Scientist: The target is an acyl-CoA thioester hydrolase from Thermosporothrix, possibly just one domain of it. The site is a patch of strands and loops, and the binder is a helical miniprotein of 66 residues.

Target sequence: MVLKARAIIPVRFVECDPMGVVHHSHYFVWYEIGRVTLAKQIGLNLEALPDGSTLHFPVVTCSSHFRVSARYGDIVEVETVLKKPVKARFDFTYRVYRQQGHQLLTEGASSHVLMRTDGRILFHLPPHISDQIERYLAETEHTSQAKKA

Starting binder: GDSPRDQAQAHIATPEGMQLLMNAFIDVPDEGDSDEELRAKLREALKRALPQFSDEVIEILAEFFQ

In silico complex, binder last:
Amino acid sequence: MVLKARAIIPVRFVECDPMGVVHHSHYFVWYEIGRVTLAKQIGLNLEALPDGSTLHFPVVTCSSHFRVSARYGDIVEVETVLKKPVKARFDFTYRVYRQQGHQLLTEGASSHVLMRTDGRILFHLPPHISDQIERYLAETEHTSQAKKA
Amino acid sequence: GDSPRDQAQAHIATPEGMQLLMNAFIDVPDEGDSDEELRAKLREALKRALPQFSDEVIEILAEFFQ
């Protein structure tokens, strides 16, 4: 049902200004970590077709709403959700929480396409990707059902 | 040249031109539309994004979506 992952990220000193506040640009790096984490969890291969030819996965849009700043010493939890794709378009949403107290810090989103090396933009979702997603959802449903029992 | 195909090819030969195609595609809602319906919406989005091009150029640009 839900394509979701969580990544746990300690805030690094280099990400902070002299007041210990995380510069807003670093949240986009955390979003990238989040979607990479989710792709690995699903077993999603966005980098190649089954014949070995390369796919590119460009970010077309990326946005963020900054509510509360993260600070040095915080551990943040990045929750990433992928809307189940129908065509070769990928919409992620992100929520960043301070782990202690589970306070929402930011909300973000990004949208992506798949592109071949010759510049063609994919319209149809490649079957290997839809299969990876369907397999993951089926396995997750069984695991969730077993844990409830 | 100034043929519709030359105009389309010149457009996609630039990163900026390709970005506009990607933006148009992302902006079209995908609400369970048939391929035909979604492609029609894509053409309309391309027309709005690229008002300087004729309908013929727009059709050629739409061919770059597979």

How do they meet?

Colleague: Every structure and effect here is a computed prediction, with no laboratory measurement behind it. The binder's second helix lies across target Val60, Arg89 and Val113. Its third helix meets target Phe123, and its tail runs alongside target Arg120 and Ile121.

Scientist: The first step changes binder Met18 to Leu, Gln19 to Asn and Asp30 to Glu. Met18 rests on target Gly119 and Ile121, Gln19 grazes target Val60, and Asp30 touches target Val86 and forms a salt bridge with Arg89. What happens?

Colleague: Predicted binding hardly moves, so the starting design stays. Leu18 loses target Ile121, Asn19 has no steady contact, and the salt bridge goes. New contacts with target Lys87 may compensate.

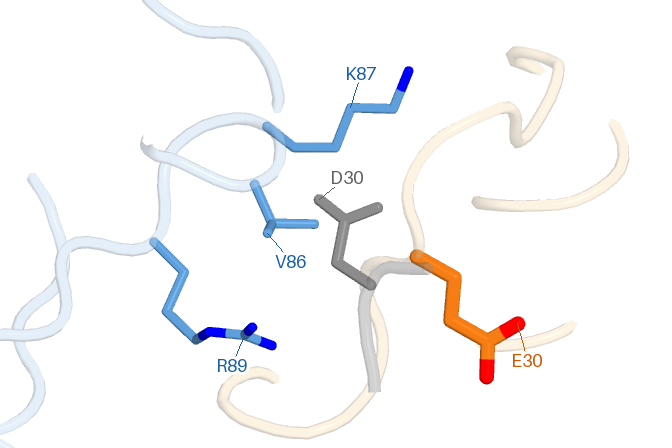
Asp30 to Glu near target Val86, Lys87 and Arg89, with the old side chain gray, the new one orange and target residues blue. These views use one predicted model apiece and draw its polar contacts as dashes; the description keeps to bonds found in a majority of the models.

Scientist: What about Leu21 to Glu with Glu63 to Arg? Leu21 brushes target Ile121, and Glu63 has a backbone hydrogen bond to target Arg120.

Colleague: That is expected to hurt badly, leaving no reliable binding arrangement. A charge beside the greasy target Ile121 may be costly, as may an arginine near target Arg120.

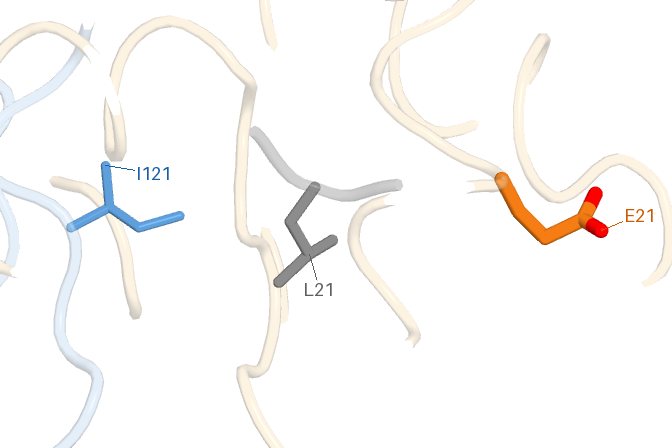
Leu21 to Glu near target Ile121, with the variant laid onto the earlier pose.

Scientist: Next come Pro29 to Val, Gly32 to Ala and Lys41 to Leu. Pro29 just reaches target Arg89, and the others make no steady contact.

Colleague: These are predicted to strengthen binding, and this becomes the best design so far. Val29 packs against target Lys87, Arg89 and Phe123. Ala32 touches target Phe123 and makes a backbone hydrogen bond to Lys87, while Leu41 stays clear. A closer fit to that loop may explain the gain.

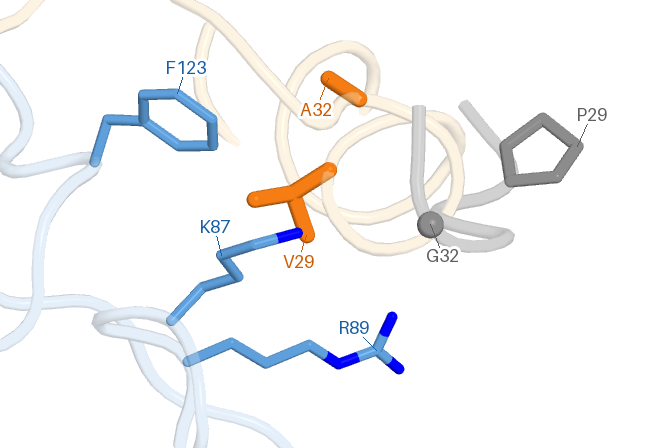
Pro29 to Val and Gly32 to Ala near target Lys87, Arg89 and Phe123, with the old binder laid onto the new pose.

Scientist: On that design, take Asn23 to Gln, Ile26 to Val, Asp30 to Ser and Phe64 to Arg. Asn23 grazes target Val60, Ile26 touches target Val60, Arg89 and Val113, and Asp30 pairs with target Arg89. Phe64 lies on target Asp118 through Arg120.

Colleague: The set is expected to help, and all four are carried forward. Gln23 settles on target Val60, and Val26 trades target Val113 for Ser111. Arg64 hydrogen bonds to the backbone of target Asp118, despite sitting near the positive Arg120. Ser30 gives up the salt bridge, which therefore seems dispensable. No single mutation can take the credit.

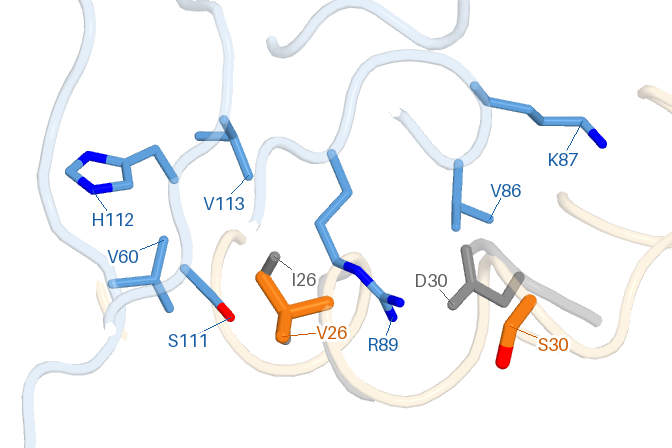
Ile26 to Val and Asp30 to Ser near target Val60, Arg89, Ser111 and Val113.

Scientist: And Gln23 to Asp with Leu42 to Arg? The old residues rest on target Val60 and Phe123, respectively.

Colleague: Binding is predicted to weaken sharply, with no convincing complex. Both mutations put charges against nonpolar surface, where shedding water is probably too costly.

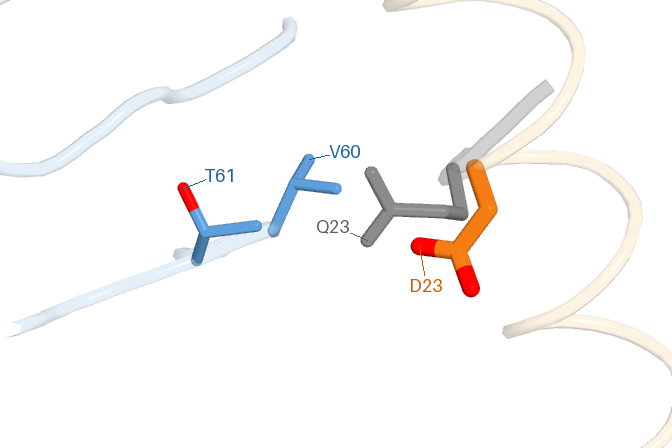
Gln23 to Asp near target Val60 and Thr61.

Scientist: Consider Phe25 to Met, Arg64 to Gln, Phe65 to Tyr and Gln66 to Leu. Phe25 nestles among target Ala88, Arg89, Val113, Ile121 and Phe123, and Phe65 shares the last two. Arg64 and Gln66 pair backbone to backbone with target Ile121, and Gln66 also with Phe123.

Colleague: They are expected to hurt severely, and no dependable pose emerges. Losing the ring at binder position 25 is a plausible cause, but the tail changes too.

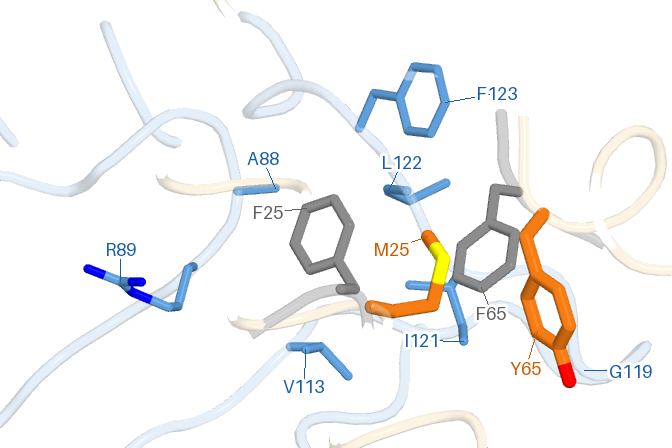
Phe25 to Met and Phe65 to Tyr near target Arg89, Ile121 and Phe123, with the variant laid onto the earlier pose.

Scientist: What of Gln23 to Leu, Phe65 to Met and Gln66 to Phe? Gln23 touches target Val60, while the tail pair holds target Ile121 and Phe123.

Colleague: These are predicted to weaken binding greatly. Leu23 still touches target Val60, but the tail appears to slip. Met65 takes over the backbone bond to target Ile121, and Phe66 packs on Ile121 and Phe123 without bonding to them. That shift may be the cost.

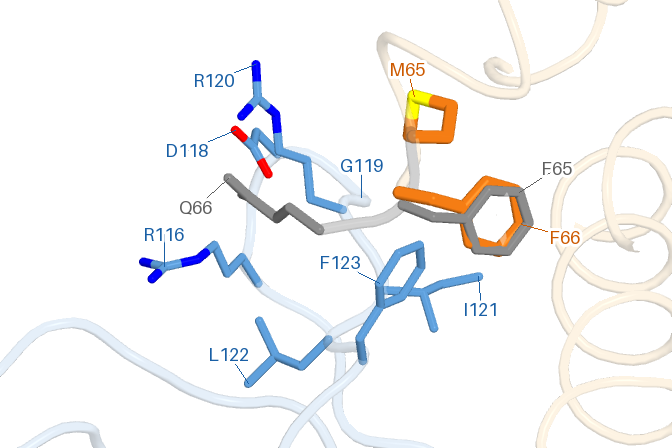
Gln66 to Phe and Phe65 to Met near target Gly119, Ile121 and Phe123.

Scientist: Now Met18 to His, Met22 to Asn, Val29 to Ala and Asp35 to Ser. Met18 touches target Met115 and Ile121, and Met22 spans those plus Pro58, Val60 and Val113. Val29 lies on target Val86, Lys87 and Arg89, and Asp35 hydrogen bonds to target His124.

Colleague: This is expected to hurt a great deal, and the binder finds no clear placement. Polar replacements for the methionines probably suit that hydrophobic patch poorly, though the other mutations may contribute.

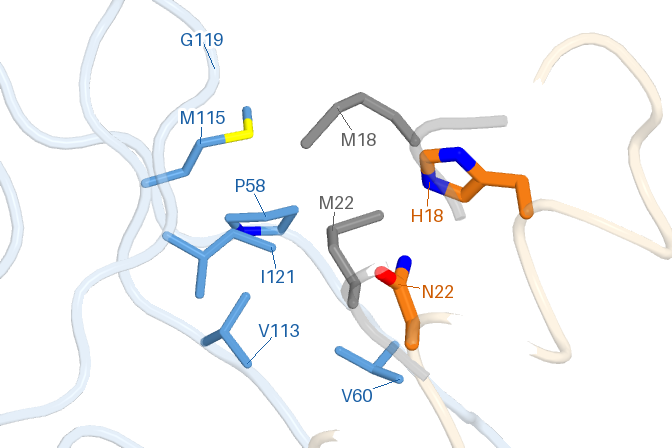
Met22 to Asn and Met18 to His near target Val60, Val113, Met115 and Ile121.

Scientist: How about Asp33 to Met, Leu42 to Ile, Arg64 to Ser and Gln66 to Gly? Asp33 has no steady contact, Leu42 touches target Phe123, and the others pair with the target backbone at Ile121.

Colleague: The prediction is much weaker binding, without a trustworthy complex. Glycine may leave the tail too flexible to pair well, and a branched isoleucine may fit target Phe123 less neatly.

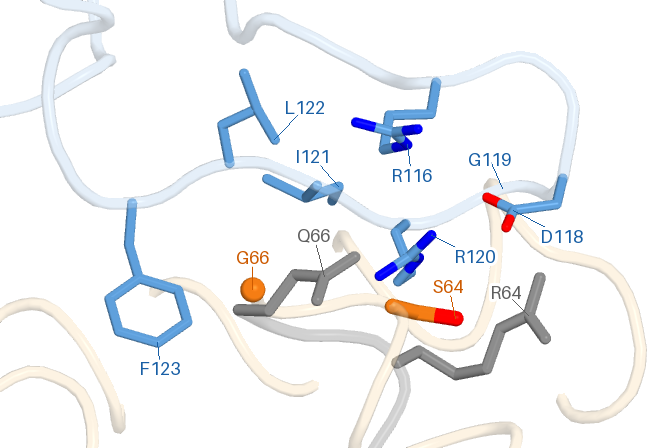
Gln66 to Gly and Arg64 to Ser near target Asp118, Arg120, Ile121 and Phe123.

Scientist: Take His11 to Phe and Leu20 to Val. Neither old residue steadily touches the target.

Colleague: The pair is expected to help, giving a new best design so far. Neither new residue reaches the target either, although binder Gln66 now touches target Leu122. The contacts don't really explain the gain.

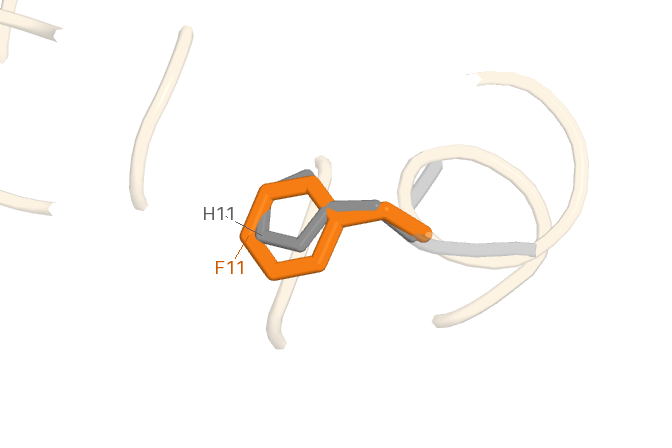
His11 to Phe, with no target residue close enough to draw.

Scientist: From there, what about Met18 to His, Gln19 to Gly, Phe25 to Leu and Arg64 to Lys? Met18 lies on target Gly119 and Ile121, and Phe25 sits between target Arg89 and Phe123. Gln19 and Arg64 bond to the target backbone at Val60 and Asp118, respectively.

Colleague: Predicted binding weakens drastically, and the pose becomes uncertain. Leucine may underfill the ring's space, and glycine may loosen the helix. His18 is also a suspect again.

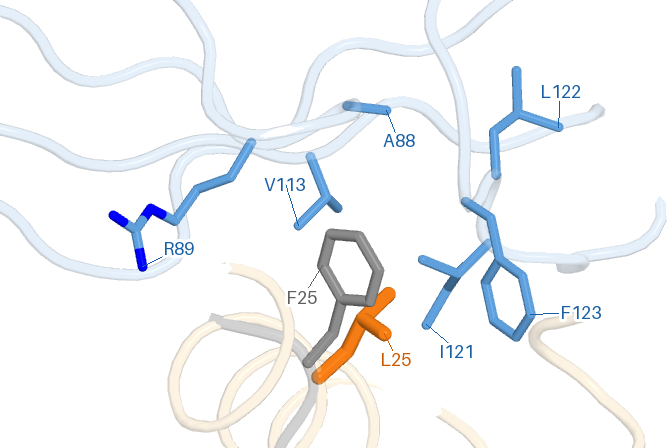
Phe25 to Leu near target Arg89, Val113, Ile121 and Phe123, with the variant laid onto the earlier pose.

Scientist: Then Phe11 to His, Val26 to Ile, Leu41 to Lys and Arg64 to Asn? Phe11 and Leu41 are off the interface. Val26 touches target Val60, Arg89 and Ser111, and Arg64 bonds to target Asp118 and Ile121.

Colleague: No real change is expected, so these aren't kept. Ile26 retains those contacts and adds target Val113. Asn64 bonds to the backbone of target Gly119 and still pairs with Ile121. Both positions seem to allow some latitude, and binder Phe11 and Leu41 look inessential.

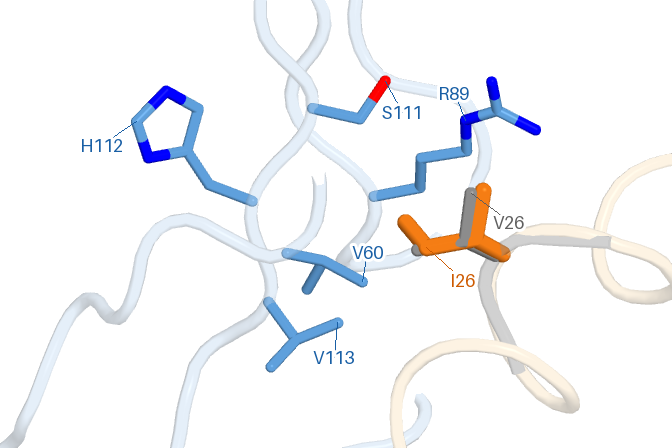
Val26 to Ile near target Val60, Arg89, Ser111 and Val113.

Scientist: What do Asp6 to Glu, Ile12 to Thr and Lys47 to Arg do? None of those positions has a steady target contact.

Colleague: Predicted binding stays level, and the best design so far is unchanged. The replacements also stay off the target, which probably explains it.

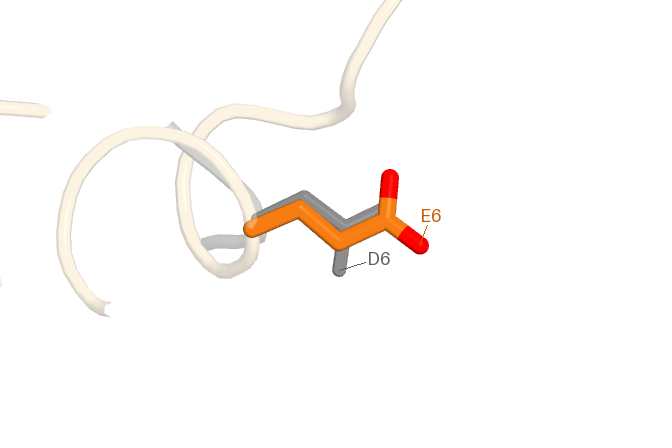
Asp6 to Glu, with no target residue within drawing range.

Scientist: Suppose Asp6 to Glu comes with Ile12 to Val and Ser30 to Arg. Only Ser30 meets the target, lightly, at Val86 and Arg89.

Colleague: That is expected to hurt. Arg30 forms a salt bridge with target Asp91 but sits close to the positive Lys83 and Arg89, and binder Phe25 loses target Arg89. Repulsion and crowding may outweigh the new bridge.

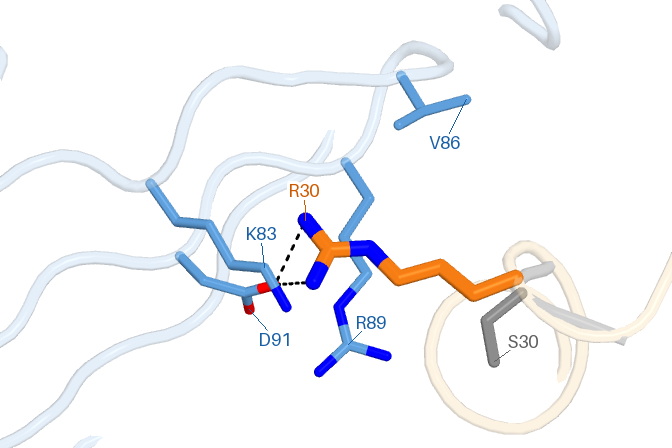
Ser30 to Arg near target Lys83, Arg89 and Asp91.

Scientist: And Gln19 to Tyr, Glu63 to Gln and Gln66 to His? Gln19 bonds to target Val60 and Glu63 to target Arg120, while Gln66 packs against target Arg120 and Leu122.

Colleague: They are predicted to weaken binding. Tyr19 only skims target Val59 and Val60, and Gln63 loses contact. His66 keeps the backbone pairing but not the packing. These small losses probably add up.

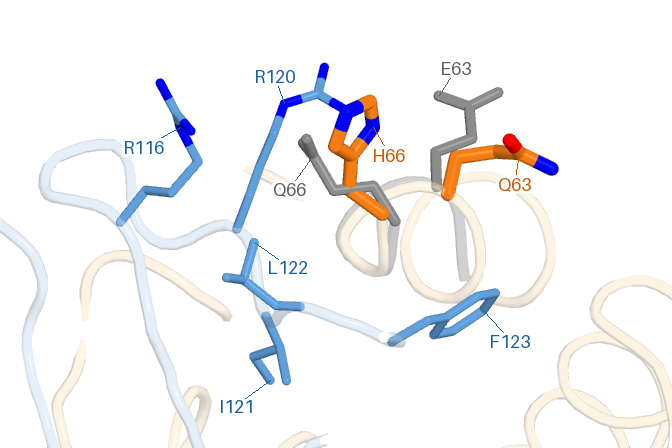
Gln66 to His and Glu63 to Gln near target Arg120, Ile121 and Leu122.

Scientist: Next are Val29 to Ala, Ser30 to Ile, Arg39 to Thr and Gln66 to Met. Val29 and Ser30 meet target Val86 and Arg89, Arg39 lies on target Phe123, and Gln66 pairs with target Ile121 and Phe123.

Colleague: The combination is expected to hurt heavily. Ile30 and Met66 gain packing on target Arg89 and Arg116, respectively, but Ala29 loses target Val86. Thr39 scarcely reaches target Phe123, and Met66 drops the backbone bond to it. A looser hold on Phe123 may be responsible.

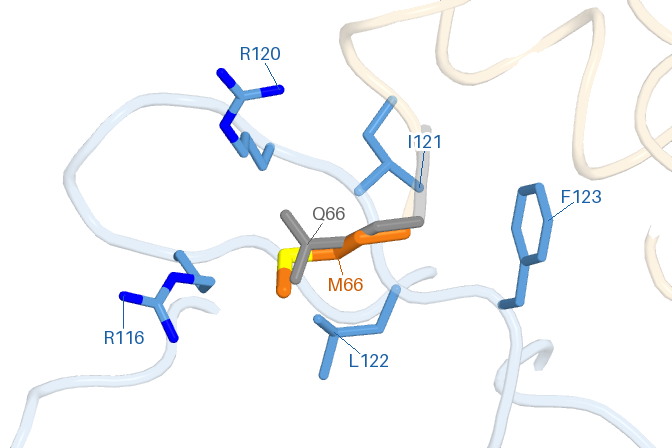
Gln66 to Met near target Arg116, Arg120, Leu122 and Phe123.

Scientist: What about Asp2 to Gly, Phe53 to Tyr and Ala62 to Leu, all without steady target contacts?

Colleague: They are expected to make little difference and aren't kept. The new side chains stay off the interface too.

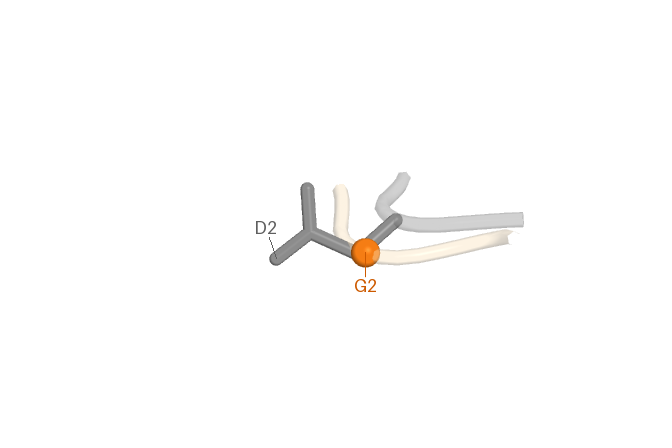
Asp2 to Gly, with no target residue near enough to show.

Scientist: Consider Met22 to Val, Gln23 to Ile and Phe65 to Val. Met22 covers target Pro58, Val60, Val113 and Ile121, Gln23 touches target Val60, and Phe65 lies on target Ile121 and Phe123.

Colleague: Binding is predicted to be far weaker. Val22 misses target Pro58, Ile23 hardly meets target Val60, and Val65 loses target Phe123. Binder Phe25 also loses target Ala88 and Arg89. Being hydrophobic seems insufficient without the right reach and shape.

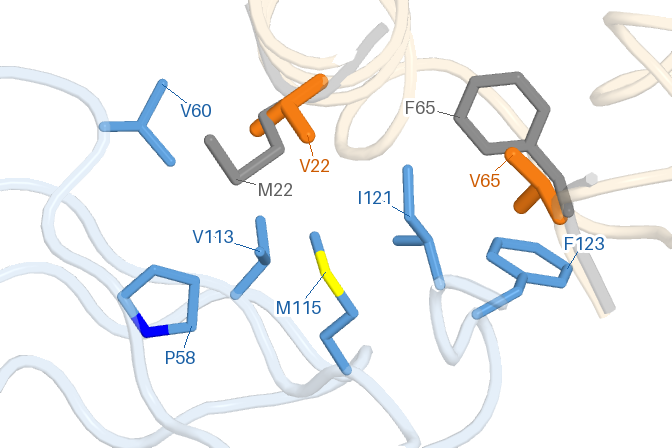
Met22 to Val and Phe65 to Val near target Pro58, Val60, Ile121 and Phe123.

Scientist: And Asp35 to Glu, Leu42 to Phe, Glu63 to Gln and Arg64 to Lys? Asp35 bonds to target His124, Leu42 touches target Phe123, and Glu63 and Arg64 bond to target Arg120 and Asp118, respectively.

Colleague: These are expected to hurt. Lys64 keeps its hydrogen bonds, but Glu35 loses target His124, and Phe42 and Gln63 lose steady contact. Binder Met22 and Phe25 also shed some packing, suggesting a shifted fit.

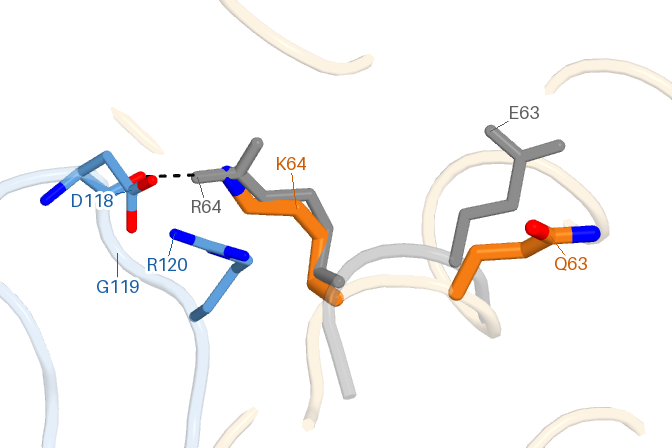
Arg64 to Lys and Glu63 to Gln near target Asp118, Gly119 and Arg120.

Scientist: Which design comes out best overall?

Colleague: The one from step ten. It carries His11 to Phe, Leu20 to Val, Asn23 to Gln, Ile26 to Val, Pro29 to Val, Asp30 to Ser, Gly32 to Ala, Lys41 to Leu and Phe64 to Arg. Its interface is confidently modelled, and it is predicted to bind far more strongly than the start.

Final binder: GDSPRDQAQAFIATPEGMQVLMQAFVDVVSEADSDEELRALLREALKRALPQFSDEVIEILAERFQ

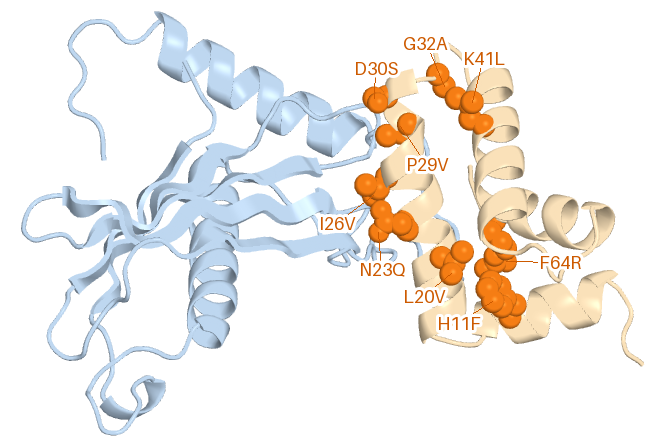
The whole final complex, with the target pale blue, the binder pale orange and side chains that differ from the start as orange spheres.

Scientist: So what does this target want from a binder?

Colleague: Since mutations come in groups, each preference is an inference. The predictions favor a hydrophobic center, with long Met22 across target Pro58, Val60 and Val113, and aromatic Phe25 and Phe65 against target Ile121 and Phe123. They favor methionine or leucine at binder position 18, valine or isoleucine at 26, and Val29 beside target Lys87.

Around that center, they favor binder Gln19 and Gln23 at target Val60, Leu38, Arg39 and Leu42 on target Phe123, and Asp35 bonding to target His124. In the tail, they favor Glu63 near target Arg120, and backbone pairing through Gln66 and position 64, where arginine or asparagine serves. They argue against new charges on the nonpolar patch, shorter side chains in the center, arginine at binder position 30, and anything that shifts the tail's pairing with target Ile121 and Phe123.